# Nanobody mutations against an antitoxin

The target is an antitoxin with the sequence: MSSNLPLAVDIADTVARAKEKHSPVDVHAKAKELHEAYPDADATHSDIAEVLLDETKDAGVQEGDGRPGRK

The starting nanobody, numbered sequentially along its chain, is: QVQLVESGGGLVQAGDSLTLSCAASGRTSSVKGMGWFRQHPGKEREFVASISWSDGSTYYADSVKGRFTISRDDVKNMVYLQMNSLKPEDTAVYYCAATRFRTLTTSTAAYFYWGQGTQVTVSS

All structures and binding changes described here come from computation, not measurement.

## A109S/F112M

The starting design is the first template, or basis for comparison. In its CDR3 loop, Ala109 rests on target Pro6 and makes backbone hydrogen bonds with Leu7 and Ala8, while Phe112 covers target Ala8, Ile11 and Val51. The variant is far inferior by the score and has no reliable pose. This nonpolar patch may suit the original pair better than a hydroxyl and a flexible chain.

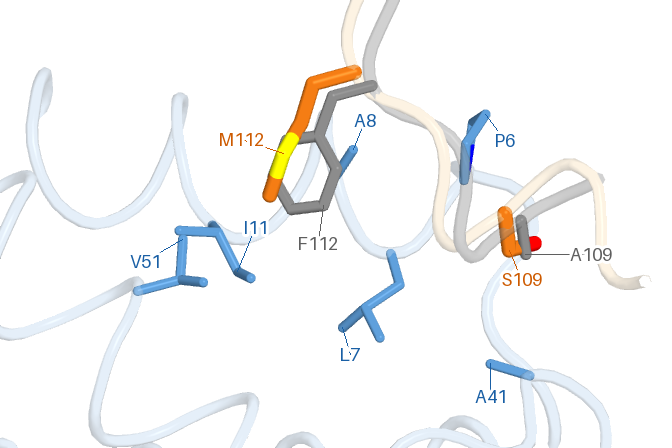
A109S/F112M near target Pro6, Leu7, Ala8, Ile11 and Val51, with old side chains gray, new ones orange and target residues blue. Here and below, any dashes link polar atoms that lie close in one sampled model; some don't hold up in repeat predictions, and the text doesn't count them.

## Y111R/F112Y

Binder Tyr111 only grazes target Ala8, beside the nonpolar contacts of Phe112. These mutations are predicted to weaken binding greatly. No dependable complex emerges, perhaps because they bring charge and polarity to a hydrophobic surface.

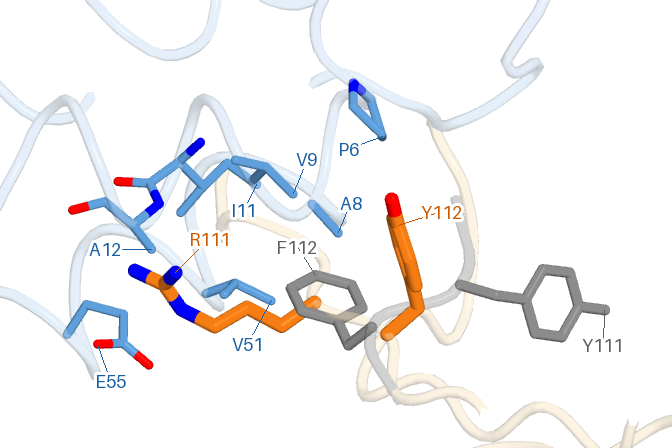
Y111R/F112Y overlaid on the template's pose, near target Ala8, Ile11 and Val51.

## T105W/S107W

Binder Thr105 hydrogen-bonds to the backbone of target Ala41 and touches Asp42; Ser107 lies against Ala41. By the score, the double tryptophan is far inferior. Its placement is uncertain, but two large rings plausibly crowd a site that held small residues.

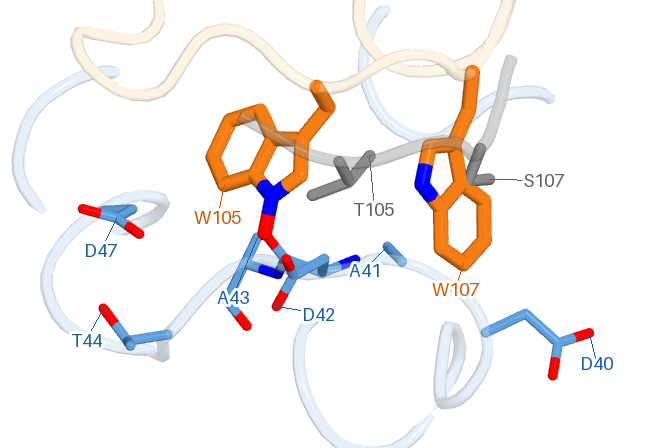
T105W/S107W beside target Asp40, Ala41 and Asp42.

## R100H/S107R

Binder Arg100 lies on target Val51 and forms a salt bridge with Glu55, while Ser107 meets Ala41. Predicted binding weakens sharply. The nanobody adopts a different pose, where Arg107 pairs with target Asp47 and His100 has no stable partner. The new salt bridge apparently cannot repay the loss of the original arrangement.

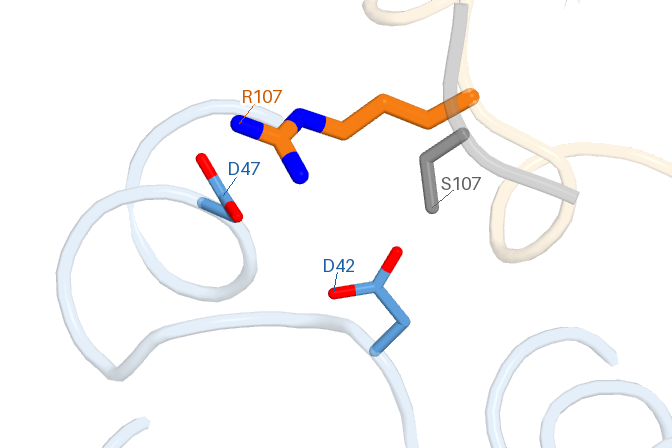
S107R near target Asp42 and Asp47, with the old binder overlaid on the new pose.

## T103N/S107T

Binder Thr103 hydrogen-bonds to target Asp47 through both backbone and side chain, and Ser107 touches Ala41. The variant is far inferior by the score, with no trustworthy pose. Both mutations preserve polarity, so precise shape may matter here.

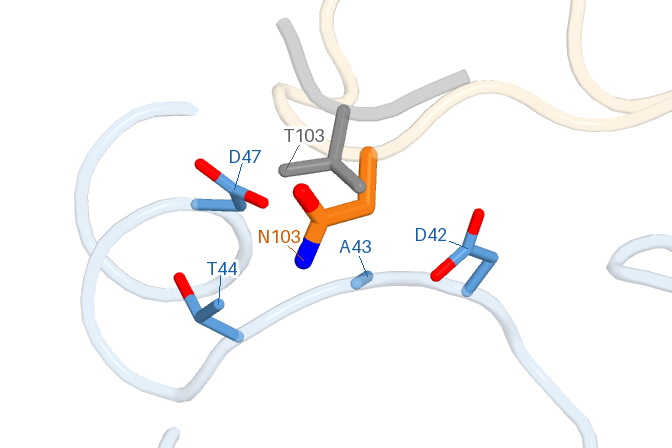
T103N near target Asp42, Thr44 and Asp47.

## R102K/S107W

Binder Arg102 makes a backbone hydrogen bond to target Asp47 and a salt bridge with Glu50; Ser107 sits against Ala41. A large weakening of binding is predicted, and the complex cannot be placed reliably. Lysine keeps the charge, and S107W also appeared in an earlier poor variant, making its bulk a suspect, though an unproven one.

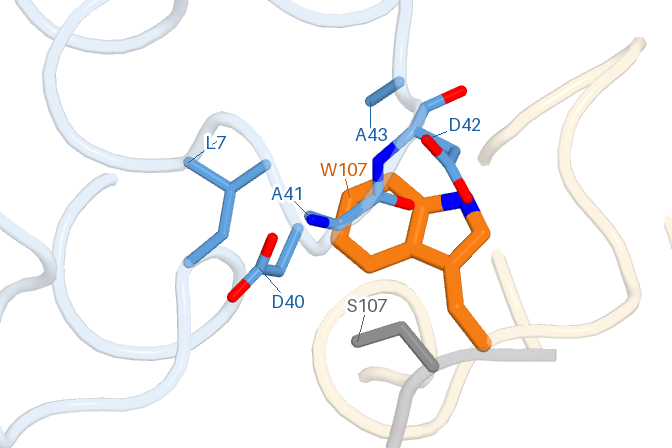
S107W overlaid on the template's pose, near target Asp40, Ala41 and Asp42.

## R100Y/F112W

Binder Arg100 and Phe112 both touch target Val51, and the arginine also pairs with Glu55. This variant proves far inferior by the score. No convincing pose results. Tyrosine cannot supply the positive charge, and tryptophan may overfill the space that phenylalanine occupies.

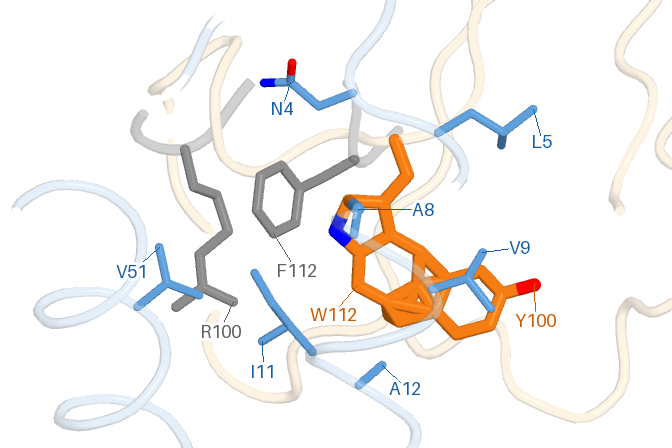
R100Y/F112W near target Ala8, Ile11 and Val51.

## S30R/T105S

Binder Ser30, in CDR1, has no lasting target contact, while Thr105 engages target Ala41 and Asp42. The pair is predicted to strengthen binding and becomes the template.

Arg30 lies against target Asp54 and forms salt bridges with Asp54 and Asp58. Ser105 keeps the hydrogen bond to the Ala41 backbone but no longer rests on Asp42, and binder Phe112 loses Ile11. A long, positive side chain reaching two acidic helix residues is the likeliest source of the gain, although neither mutation is tested alone.

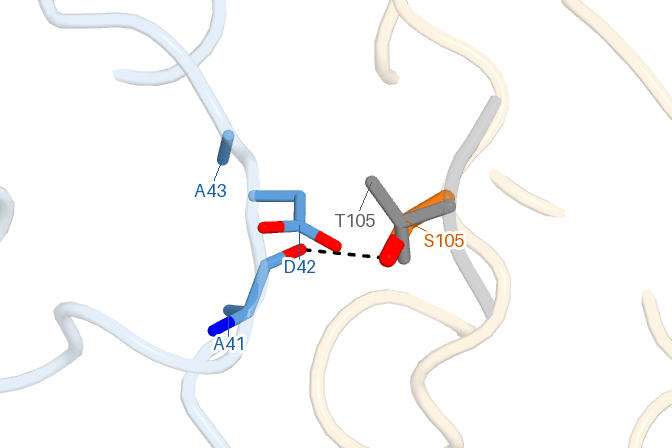
T105S beside target Ala41, Asp42 and Ala43.

## W53L/A110G

Binder Trp53, in CDR2, makes no persistent target contact, and Ala110 just brushes target Ala41. The variant is superior by the score, so both mutations are carried into the template.

Neither position gains a contact. Nearby, binder Ser105 adds a hydrogen bond to target Asp42, and Ala109 settles on Ala41 while losing its backbone bond to Leu7. Glycine may let the loop adjust, but the contacts do not clearly explain the gain.

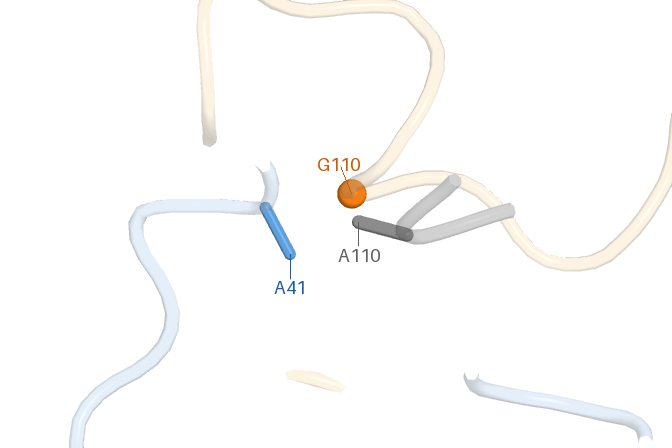
A110G beside target Ala41.

## F101Y/T103L

Binder Phe101 nestles among target Leu7, Ile11, Ala43, Asp47, Ile48 and Val51, and Thr103 bonds to Asp47. The mutations are predicted to weaken binding severely, leaving the pose unresolved. They probably put a hydroxyl into a largely hydrophobic pocket while removing one that serves Asp47.

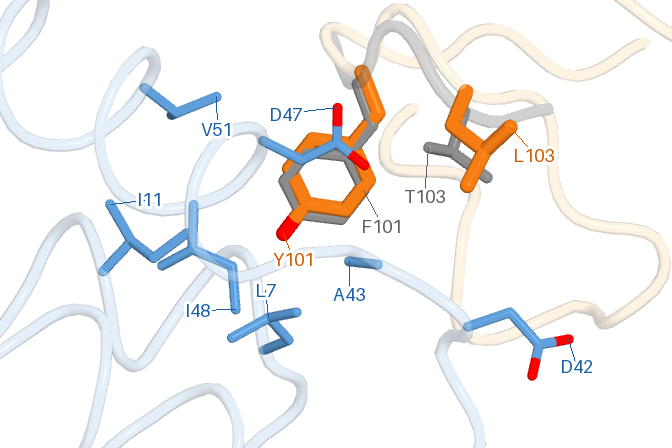
F101Y/T103L overlaid on the template's pose, near target Leu7, Ile11, Asp47, Ile48 and Val51.

## R30K/T103I

Binder Arg30 bridges target Asp54 and Asp58, while Thr103 bonds twice to Asp47. By the score, the result is far inferior. Lys30 reaches only Asp54. Ile103 retains the backbone bond and touches target Asp42, but has no hydroxyl for Asp47. These losses seem to outweigh new links from binder Arg100 to Asp54 and from Ser105 to the Asp40 backbone.

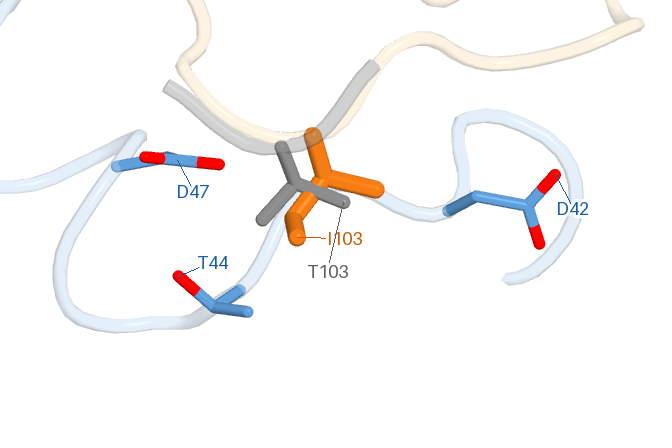
T103I near target Asp42, Thr44 and Asp47.

## F101Y/F112L

Binder Phe101 fills the pocket between the target's helices, and Phe112 covers target Ala8 and Val51. Predicted binding is much weaker, and the pose shifts. Tyr101 loses Leu7, Ile11 and Ile48, and Leu112 keeps only Ala8. Binder Ala109 gains a backbone bond to target Asn4, but Ser105 and Ser107 lose their bonds to the backbone of Ala41 and Asp40. Poorer hydrophobic fit may be displacing the whole loop.

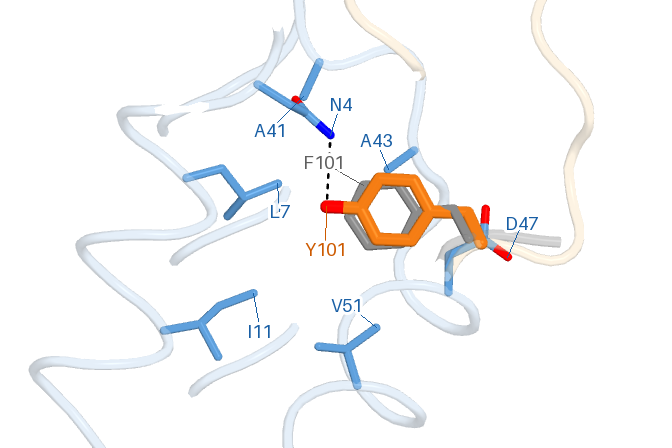
F101Y near target Leu7, Ile11, Ala43, Asp47 and Val51.

## T106K/G110S

Binder Thr106 and Gly110 make only glancing contact with target Asp42 and Ala41, respectively. The variant is inferior by the score. Lys106 forms no salt bridge. Ser110 hydrogen-bonds to the Ala41 backbone, but binder Ser107 loses its bond to Asp40 and Ala109 leaves Ala41, suggesting that the new bond comes at its neighbours' expense.

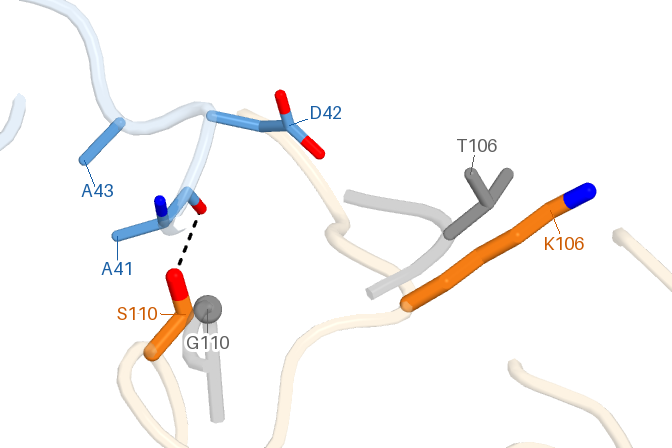
T106K/G110S beside target Ala41 and Asp42.

## S105H/S107F

Binder Ser105 hydrogen-bonds to target Asp42 and the Ala41 backbone, and Ser107 to the Asp40 backbone. Introducing the two rings is predicted to weaken binding greatly. No credible pose is found, consistent with this stretch needing small hydroxyl side chains that approach the target's backbone closely.

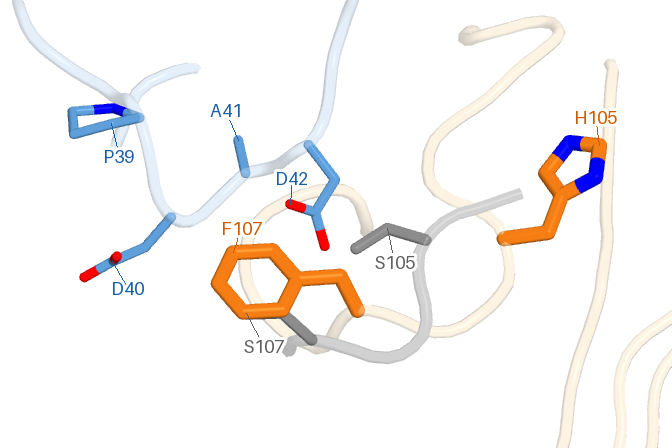
S105H/S107F overlaid on the template's pose, near target Asp40, Ala41 and Asp42.

## R30S/F101I

Binder Arg30 pairs with target Asp54 and Asp58, and Phe101 occupies the hydrophobic pocket. This combination is far inferior by the score. Ser30 loses both salt bridges, and Ile101 touches only Ala43 and Asp47. Binder Arg102 also loses its backbone bond to Asp47, although Arg100 lies closer against Glu55. Isoleucine appears too short to replace the ring, so hydrophobicity alone may not suffice.

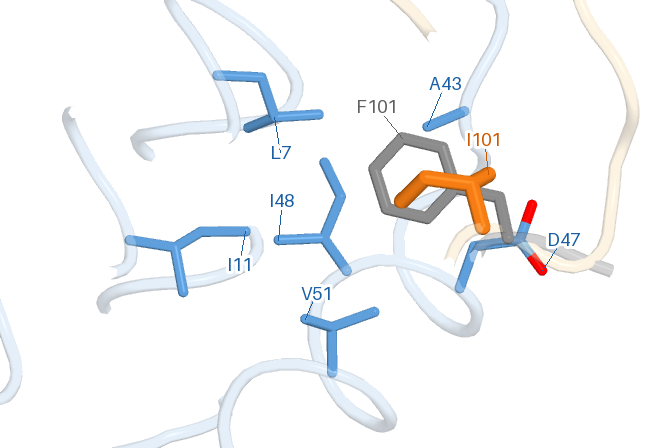
F101I near target Leu7, Ile11, Ala43, Asp47, Ile48 and Val51.

## R30D/S105D

Binder Arg30 faces target Asp54 and Asp58, while Ser105 bonds to Ala41 and Asp42. Binding is predicted to weaken drastically, and no pose can be trusted. Charge repulsion is a likely cause, since both aspartates would face acidic residues.

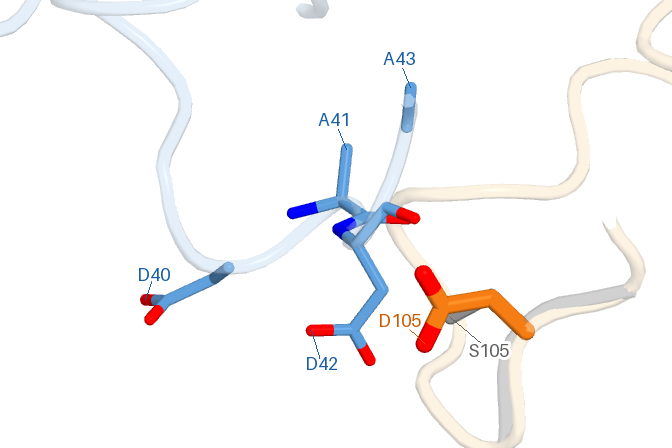
S105D overlaid on the template's pose, near target Asp40, Ala41 and Asp42.

## R102L/F112G

Binder Arg102 engages target Asp47 and Glu50, and Phe112 rests on Ala8 and Val51. The score marks the variant as far inferior. Leu102 preserves the backbone bond to Asp47 but cannot pair with Glu50, and Gly112 scarcely reaches Ala8. An added salt bridge from binder Arg100 to Asp54 apparently cannot offset the lost charge and packing.

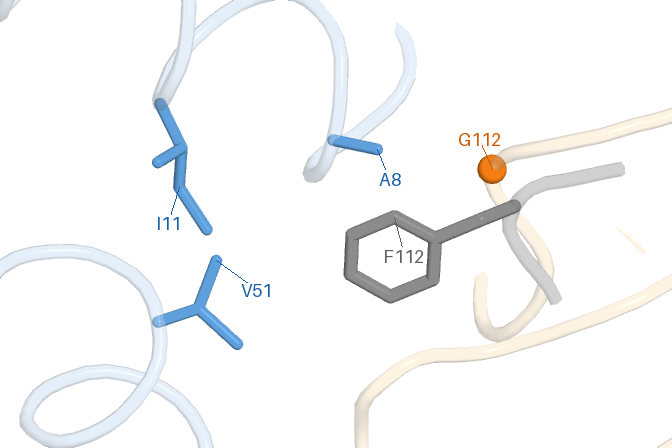
F112G near target Ala8, Ile11 and Val51.

## F101D/A109R

Binder Phe101 sits in the pocket beside target Asp47, and Ala109 lies on Ala41. These mutations are predicted to weaken binding heavily. The pose is uncertain, but burying aspartate beside another acid should be costly, and arginine may not fit in alanine's place.

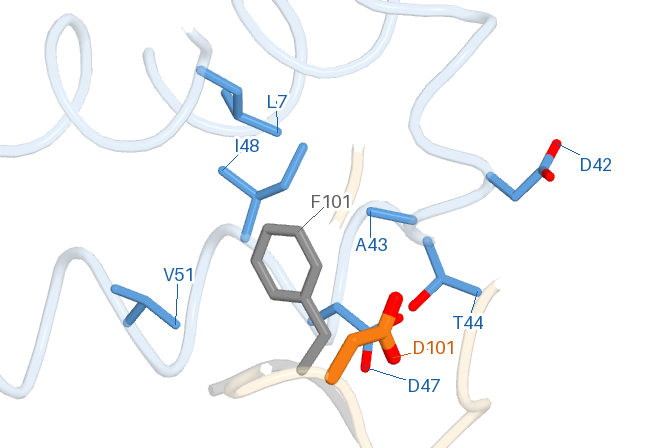
F101D overlaid on the template's pose, near target Leu7, Asp47, Ile48 and Val51.

## R30M/G110W

Binder Arg30 holds target Asp54 and Asp58, while Gly110 skims Ala41. The variant is far inferior by the score and yields no well-defined complex. Methionine offers length without charge, and tryptophan may crowd the target's loop.

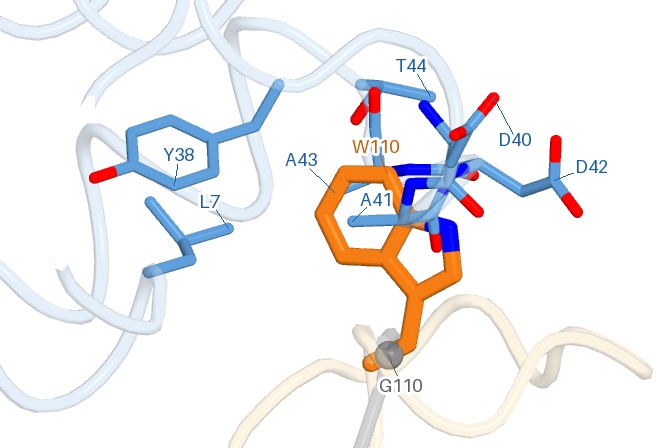
G110W overlaid on the template's pose, near target Asp40, Ala41 and Asp42.

## The final design

The best design carries S30R/W53L/T105S/A110G. It is far superior to the start by the score, and its interface is modelled with confidence.

Its sequence is: QVQLVESGGGLVQAGDSLTLSCAASGRTSRVKGMGWFRQHPGKEREFVASISLSDGSTYYADSVKGRFTISRDDVKNMVYLQMNSLKPEDTAVYYCAATRFRTLSTSTAGYFYWGQGTQVTVSS

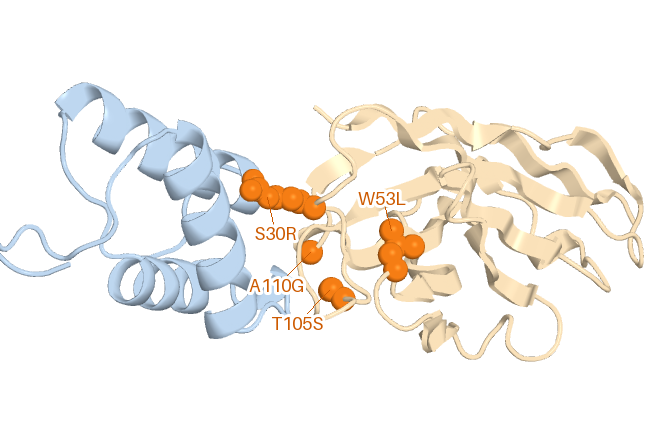
The final complex, with the target pale blue, the binder pale orange and side chains that differ from the start as orange spheres.

## What this target wants

The predictions favor a hydrophobic anchor bordered by positive charges. Binder Phe101 fills the pocket lined by target Leu7, Ile11, Ile48 and Val51, and Phe112 covers Ala8 and Val51. On the acidic helix, binder Arg30 pairs with Asp54 and Asp58, Arg100 with Glu55, and both Arg102 and Lys32 with Glu50.

Elsewhere, small residues are favored: binder Thr103 for hydrogen bonds to target Asp47, Ser105 and Ser107 for bonds along Asp40 to Asp42, and Ala109 and Gly110 beside Ala41.

Because mutations come in pairs, individual preferences remain inferences. Together, the predictions argue against bulk at binder positions 105, 107, 109 and 110, acids facing the target's acids, and replacing either phenylalanine, the contacting arginines or Thr103, even with chemically similar residues.